# Fitting an antibody to a Vibrio DUF4174 protein

How does an antibody grip a surface where greasy side chains, polar groups and exposed backbone lie side by side? That is the problem posed by the helices and loops at this site on a DUF4174 domain-containing protein from Vibrio. The binder is an antibody Fv, numbered sequentially along each chain. Its residues are marked heavy or light.

Target: MKKILATLAMFATCSVNALTLSDYVPTDSALAQAIHLTSERLSRTMSLDLPDKDILIIDTSKTAEHDYEVNELKQYDSLLLVGGTEHVQKAMITLFGFSVSGDALIVDNIKGPEQIKVKRYAPDTEVPVQEKAIGLLKMLKSESK

Starting design: VH: QVQLQESGPGLVKPSETLSLTCTVSGFSVSDNFWHWVRQAPGKGLEWLGVIARLGLVAYNTPFTSRLTISVDTSKNQFSLKLSSVTAADTAVYYCARNVKDYLLHWGQGTLVTVSS VL: EIVLTQSPDFQSVTPKEKVTITCRASQSVGNGLHWYQQKPDQSPKLLIKHATTLESGIPSRFSGSGSGTDFTLTINSLEAEDAATYYCQQGDNSQMTFGQGTKLEIK

The predicted pose of the binder on its target:
Amino acid sequence: MKKILATLAMFATCSVNALTLSDYVPTDSALAQAIHLTSERLSRTMSLDLPDKDILIIDTSKTAEHDYEVNELKQYDSLLLVGGTEHVQKAMITLFGFSVSGDALIVDNIKGPEQIKVKRYAPDTEVPVQEKAIGLLKMLKSESK
Amino acid sequence: QVQLQESGPGLVKPSETLSLTCTVSGFSVSDNFWHWVRQAPGKGLEWLGVIARLGLVAYNTPFTSRLTISVDTSKNQFSLKLSSVTAADTAVYYCARNVKDYLLHWGQGTLVTVSS
Amino acid sequence: EIVLTQSPDFQSVTPKEKVTITCRASQSVGNGLHWYQQKPDQSPKLLIKHATTLESGIPSRFSGSGSGTDFTLTINSLEAEDAATYYCQQGDNSQMTFGQGTKLEIK
Repeated sequence: MKKILATLAMFATCSVNALTLSDYVPTDSALAQAIHLTSERLSRTMSLDLPDKDILIIDTSKTAEHDYEVNELKQYDSLLLVGGTEHVQKAMITLFGFSVSGDALIVDNIKGPEQIKVKRYAPDTEVPVQEKAIGLLKMLKSESK
Repeated sequence: QVQLQESGPGLVKPSETLSLTCTVSGFSVSDNFWHWVRQAPGKGLEWLGVIARLGLVAYNTPFTSRLTISVDTSKNQFSLKLSSVTAADTAVYYCARNVKDYLLHWGQGTLVTVSS
Repeated sequence: EIVLTQSPDFQSVTPKEKVTITCRASQSVGNGLHWYQQKPDQSPKLLIKHATTLESGIPSRFSGSGSGTDFTLTINSLEAEDAATYYCQQGDNSQMTFGQGTKLEIK
């Protein structure tokens, strides 16, 4: 992949990992950290075939209605909203005019022109943050109708 | 004072495209969220979809293959196109504006009949 | 999809009586449940927002209660102009849905 790993990339010729994770605002979210760390580990070990997408993570506990720059958001393939059920719901209302509840949400097709698609992460039971991160990374690859 | 007014043909033939326009006054169409809702005669309300800033859309799932919502900022209007219509698409069509997650401002509605 | 089921479908009532209409959601919507009144040949009109908050200009005889999956609209002293169809609505899961409606008629 990188030039310092040219020999390793040659041995891993079928491996493609172009998942890019960016944070919209500075965050101390344990879930956001877990997503970053798990993505790096899975890419390095090739344990999960990660999608070829640019993802923007938004810690909705750190944003207000006035903080959203829609043109910046549309530079990404998907949004990943975290920060607690109430904050995530408020962000959806602000951005899209409808309420969606969940521990985290994935919003696909933000570039358009196709309609946006929302994938809801809301496990029935409490799960460790590392398990949430794996679940969300798997959901980034799945297609929604 | 916010006003929404639906306009378009009242009669559409089966298999053709139903096309409606909502003219908005009192708000900029670019800065708000705009919905289409319909009501078949004697039936309940059915949400069709919404268009948000920069043309981002969400549609009610059964309509995703037939429905297009678009904006014309120069006329302060947004529009509905529903393709391949049948008699089941006969309804009063409303345009509406949401505040948060509820629909506060409604047009008067326009009846569209799908018939030969 | 979140299904909203209203009860009753229809009710014939005497003026000044208390009327109760219920709405049950197939999944929790928190307080994201809203009530509308629709009179014949008119557009829907918002009555109650976020389960309990009365919209400006709506008479105080209307009230809302509930959260999660079970919601109630109450008309404490029915007046003749309250003859209408009432709808609940939610927008969770990026899919706005309405209940099937409750028609009130005056005896």

Every structure and outcome here is computed, and none has been confirmed by experiment. Each trial makes one substitution in the incumbent, the best design so far.

## The heavy-chain loops

Heavy Lys100, in CDR-H3, rests against the target's helical Ile93. What does Lys100Asp do to predicted affinity? It lowers it, and no reliable pose emerges. Lysine's long hydrocarbon stem probably suits isoleucine better than a short side chain ending in a carboxylate.

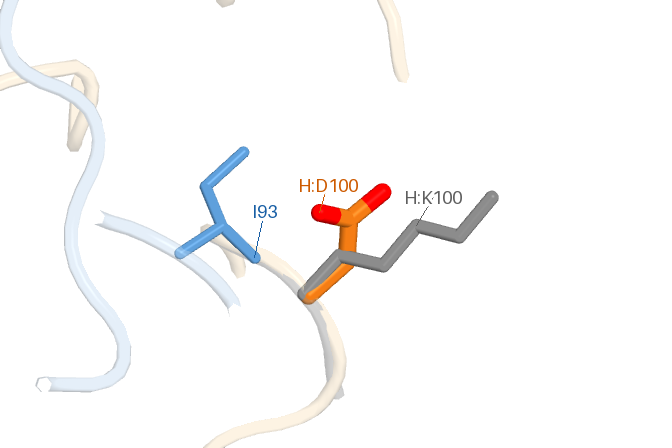
Heavy Lys100Asp is overlaid on the incumbent's pose near target Ile93, with the old side chain gray, the new one orange and the target blue. The close-ups each come from a single predicted structure, whose polar contacts are dashed; only those that persist from model to model count as bonds in the text.

Heavy Val57, in CDR-H2, touches target Gln115 and shares a backbone hydrogen bond with target Ile116. Should Val57Glu bind worse than the incumbent? Yes, far worse by prediction, with no dependable placement. Valine favors an extended backbone, so glutamate may unsettle that pairing while adding a charge that is costly to bury.

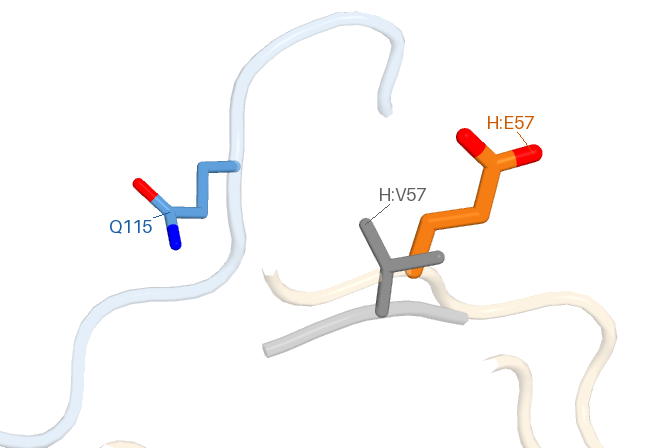
Heavy Val57Glu is shown beside target Gln115.

Heavy Phe33, in CDR-H1, lies against target Leu95, Phe96 and Gly97. Does Phe33Tyr leave binding unchanged? No, predicted binding goes down, and the pose is uncertain. The added hydroxyl may find neither room nor a hydrogen-bond partner.

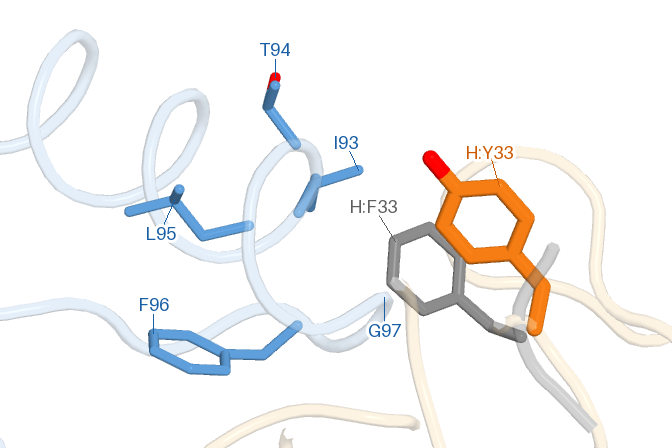
Heavy Phe33Tyr is overlaid on the incumbent's pose near target Leu95, Phe96 and Gly97.

Heavy Asp101, in CDR-H3, contacts target Ile93 and Ser99. What does Asp101Met do to modelled affinity? Nothing meaningful, so the incumbent stays. Methionine touches the same residues, but the pose shifts. CDR-L3 gains hydrogen bonds to target Ser99 and Phe96, while CDR-H2 loses some packing and its backbone bond to target Ile116. These changes may cancel.

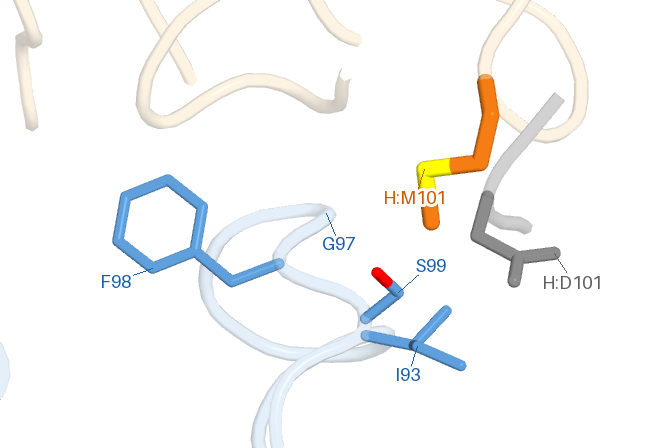
Heavy Asp101Met is shown with target Ile93, Phe98 and Ser99.

Should heavy Asp101Tyr, replacing that same aspartate beside target Ile93 and Ser99, weaken binding? Yes, it is predicted to, and the complex has no trustworthy arrangement. A rigid ring may not fit where flexible methionine can adapt.

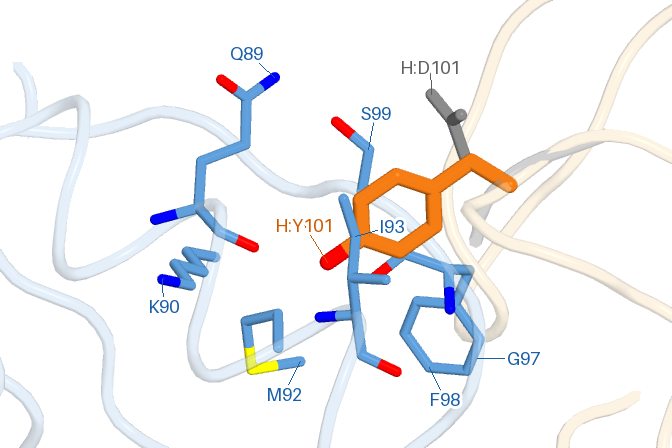
Heavy Asp101Tyr is overlaid on the incumbent's pose near target Ile93, Phe98 and Ser99.

## Around the light and heavy loops

Light Asn93, in CDR-L3, only grazes target Ser99, Val100 and Arg120. Does Asn93Phe leave binding as it is? No, computed binding falls sharply, with no convincing pose. Such faint contacts do not explain the loss, though the ring might crowd or reshape the loop.

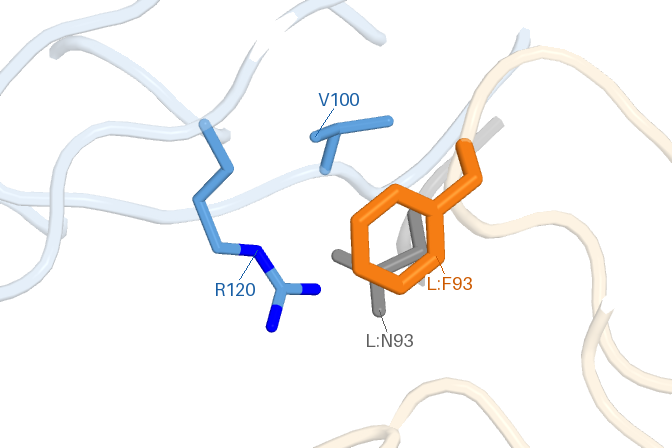
Light Asn93Phe is shown with target Val100 and Arg120.

Back at heavy Phe33, against target Leu95, Phe96 and Gly97, what does Phe33Trp do to expected affinity? It lowers it and leaves the placement in doubt. Since tyrosine also loses ground, the space seems sized for a plain phenyl ring.

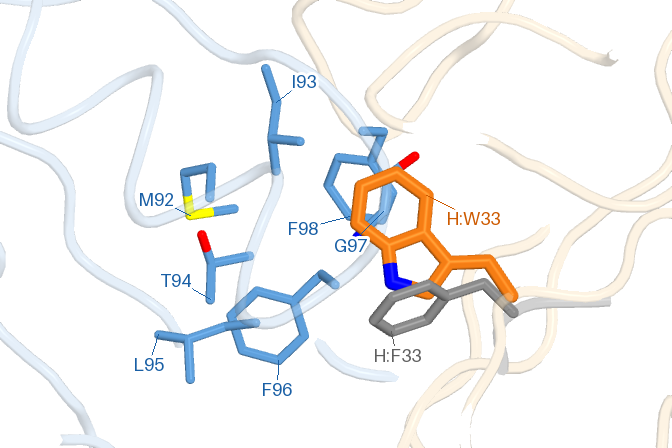
Heavy Phe33Trp is overlaid on the incumbent's pose near target Leu95, Phe96 and Gly97.

Light Gln27, in CDR-L1, just brushes target Arg120. Should Gln27Met bind worse than the incumbent? No, it is predicted to bind about the same, and it is not kept. Methionine finds no lasting contact, although heavy Ala58 now touches target Ile116. The position is probably too peripheral to matter much.

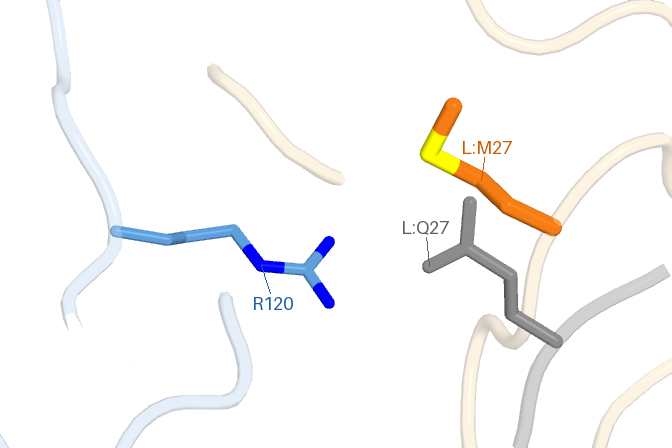
Light Gln27Met is shown near target Arg120.

Heavy Tyr59, in CDR-H2, leans on target Gln115 and hydrogen-bonds to it through its own backbone. Is binding unchanged by Tyr59Asn? No, modelled binding drops, and the pose becomes unreliable. Asparagine has the same backbone atoms, which suggests that the ring's packing is what is missed.

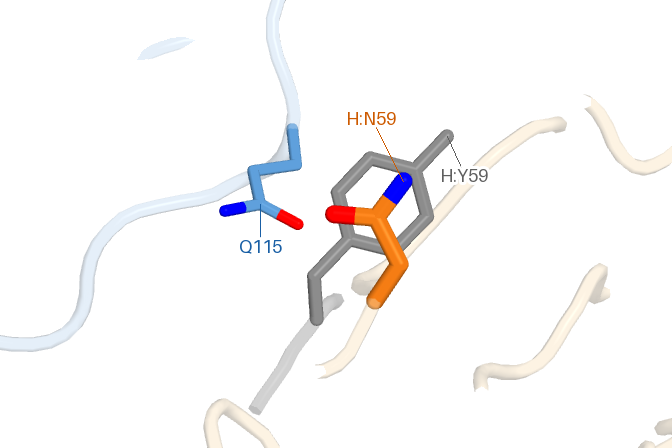
Heavy Tyr59Asn is shown beside target Gln115.

Heavy Asn98, in CDR-H3, makes marginal contact with target Gly97. What does Asn98Gln do to predicted affinity? It lowers it greatly, and no clear pose remains. The amide is unchanged, so the likely trouble is the extra methylene so near the target's backbone.

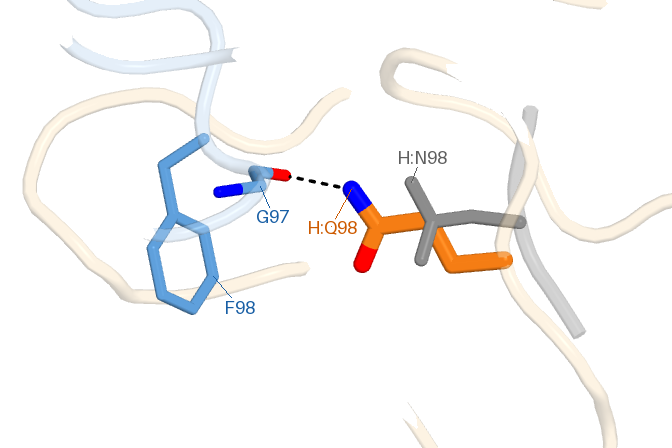
Heavy Asn98Gln is shown with target Gly97 and Phe98.

## Along the target's helices

Heavy Leu54, in CDR-H2, sits against target Val70, Asn71 and Lys74, and its backbone hydrogen-bonds to that lysine. Should Leu54Gly bind worse? No, it is predicted to bind better, and it becomes the incumbent. The packing disappears while the backbone bond survives. Shedding bulk may let the loop settle more comfortably against the helix.

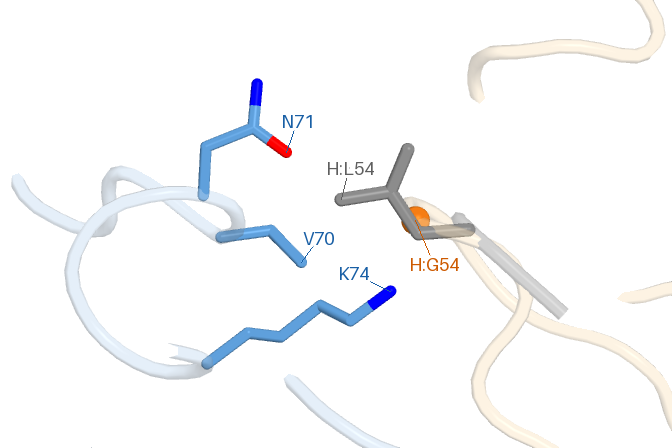
Heavy Leu54Gly is shown with target Val70, Asn71 and Lys74.

In this new incumbent, heavy Lys100 still rests on target Ile93. Does Lys100Asp leave binding unchanged here? No, predicted binding falls steeply, again without a reliable pose. A loss in both backgrounds suggests that lysine's reach, its charge or both are useful.

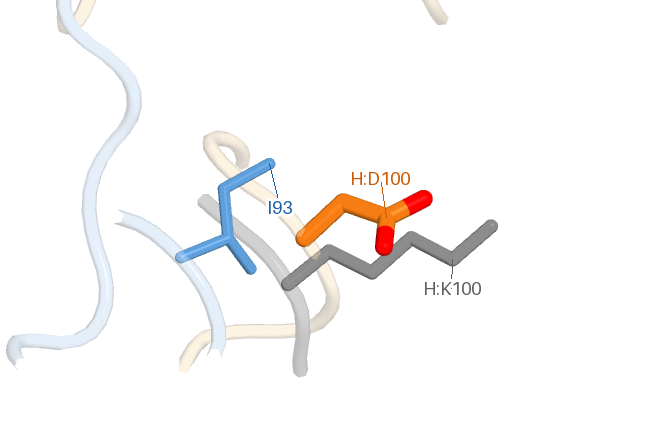
Heavy Lys100Asp is shown beside target Ile93.

Light Gly32, in CDR-L1, has no consistent contact with the target. What does Gly32Phe do to computed affinity? It raises it, and the substitution is carried forward. The ring meets target Gln89 and Ser99. Elsewhere, the backbone of light Gly91 gains hydrogen bonds to target Ser99, and heavy Arg53 bonds to the backbone of target Thr94. The ring probably fills a gap and steadies its neighbors.

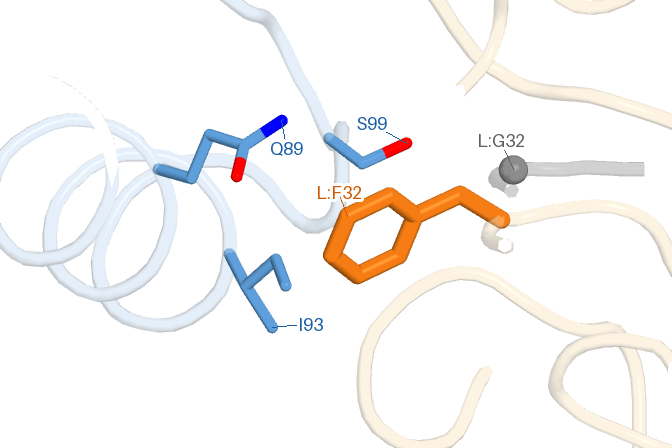
Light Gly32Phe is shown with target Gln89, Ile93 and Ser99.

## CDR-H3 and CDR-H2

Heavy Asp101 now touches target Ser99 and hydrogen-bonds to it. Should Asp101Thr bind worse than the incumbent? No, it is expected to bind better, and it takes over. Threonine contacts target Ile93 and Phe98. Heavy Asn98 gains a hydrogen bond to target Gly97, as does light Asp92 to target Ser99, though heavy Trp47, Val50 and Ala58 lose touch with target Phe98. A small, neutral, partly polar side chain may suit this mixed surface.

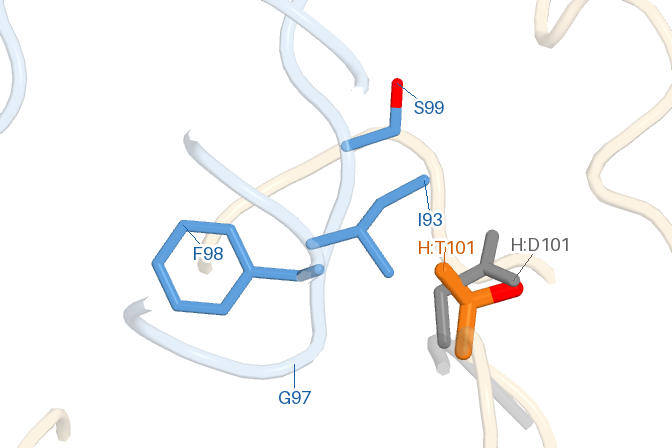
Heavy Asp101Thr is shown with target Ile93, Phe98 and Ser99.

With heavy Thr101 against target Ile93 and Phe98, does Thr101Ile leave binding unchanged? No, modelled binding is far weaker, so threonine stays. Isoleucine keeps those contacts and adds target Ser99, while heavy Trp47 and Val50 return to target Phe98. However, heavy Asn98 stops packing against target Gly97, and light Asp92 loses its bond to target Ser99. Swapping a hydroxyl for more bulk on a branched side chain may disturb those neighbors.

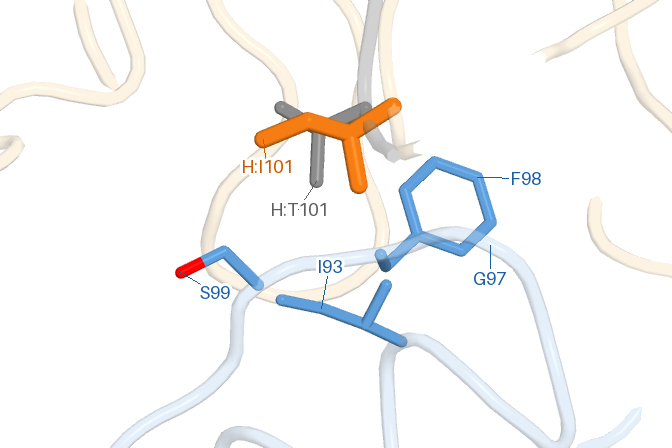
Heavy Thr101Ile is shown with target Ile93, Phe98 and Ser99.

Heavy Gly54 holds target Lys74 through a backbone hydrogen bond. What does Gly54Ala do to predicted affinity? It holds steady, and glycine is retained. Alanine preserves the bond and touches target Val70. There appears to be room for a methyl group, even though leucine is less welcome.

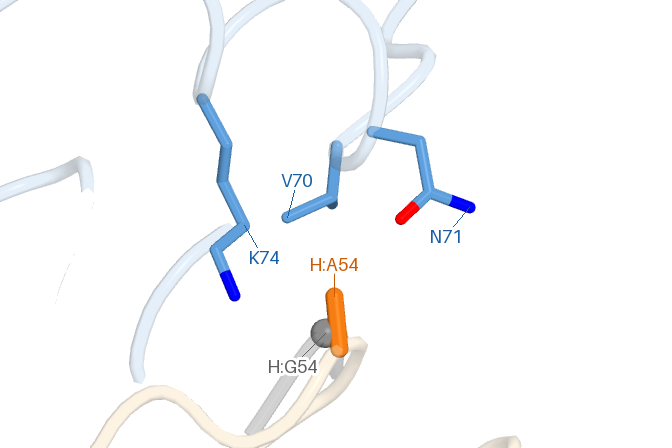
Heavy Gly54Ala is shown with target Val70, Asn71 and Lys74.

Heavy Asn98 now lies against target Gly97 and hydrogen-bonds to its backbone. Should Asn98Gly bind worse? No, the prediction is for better binding, and the substitution is kept. Glycine has no stable target contact, and light Asp92 and Asn93 lose hydrogen bonds to target Ser99. Yet heavy Trp47, Val50 and Ala58 all close around target Phe98 again. Together with glutamine's poor showing, this suggests that space here is worth more than a hydrogen bond.

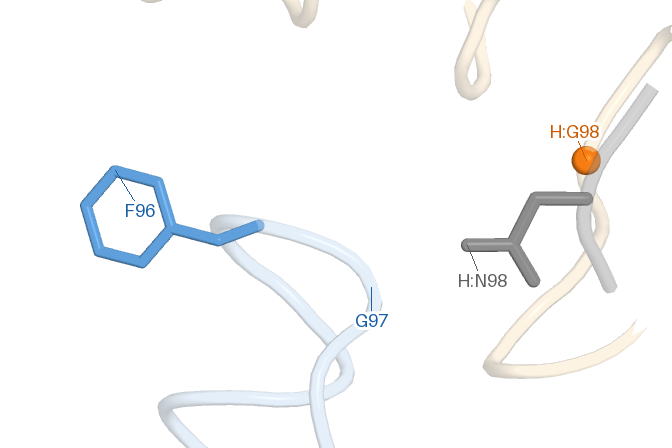
Heavy Asn98Gly is shown with target Phe96 and Gly97.

## The whole interface

The best design of the series carries heavy Leu54Gly/Asn98Gly/Asp101Thr and light Gly32Phe. It is predicted to bind far better than the starting design, and its interface is modelled with confidence.

Final design: VH: QVQLQESGPGLVKPSETLSLTCTVSGFSVSDNFWHWVRQAPGKGLEWLGVIARGGLVAYNTPFTSRLTISVDTSKNQFSLKLSSVTAADTAVYYCARGVKTYLLHWGQGTLVTVSS VL: EIVLTQSPDFQSVTPKEKVTITCRASQSVGNFLHWYQQKPDQSPKLLIKHATTLESGIPSRFSGSGSGTDFTLTINSLEAEDAATYYCQQGDNSQMTFGQGTKLEIK

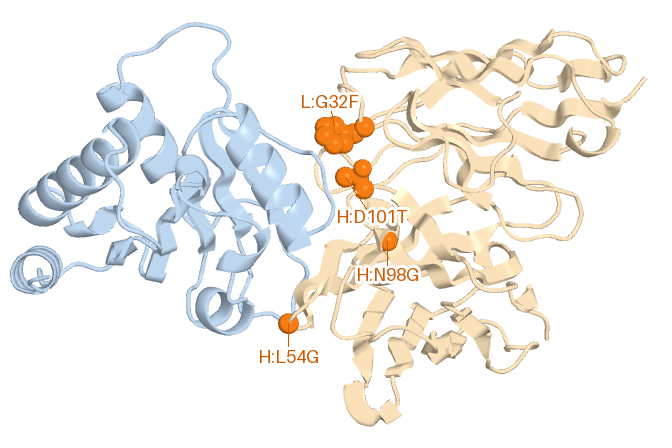
The final complex has the target in pale blue, the binder in pale orange and the side chains that differ from the start as orange spheres.

What, then, does this target want? The predictions favor nonpolar cover for its stretch from Ile93 to Ser99. Heavy Phe33 lies over target Leu95 to Gly97, and heavy Trp47, Val50 and Ala58 surround target Phe98. Target Ile93 is met by a long lysine at heavy 100, a compact threonine at heavy 101 and an aromatic ring at light 32.

Backbone hydrogen bonds frame this core, linking heavy Gly54 to target Lys74, heavy Val57 to target Ile116 and light Gly91 to target Ser99, while heavy Tyr59 packs against target Gln115. The predictions also favor very small residues in places: glycine or alanine at heavy 54, and glycine at heavy 98.

They disfavor acidic replacements at heavy 57 and 100, larger rings at heavy 33, asparagine at heavy 59, glutamine at heavy 98, tyrosine or isoleucine at heavy 101, and phenylalanine at light 93.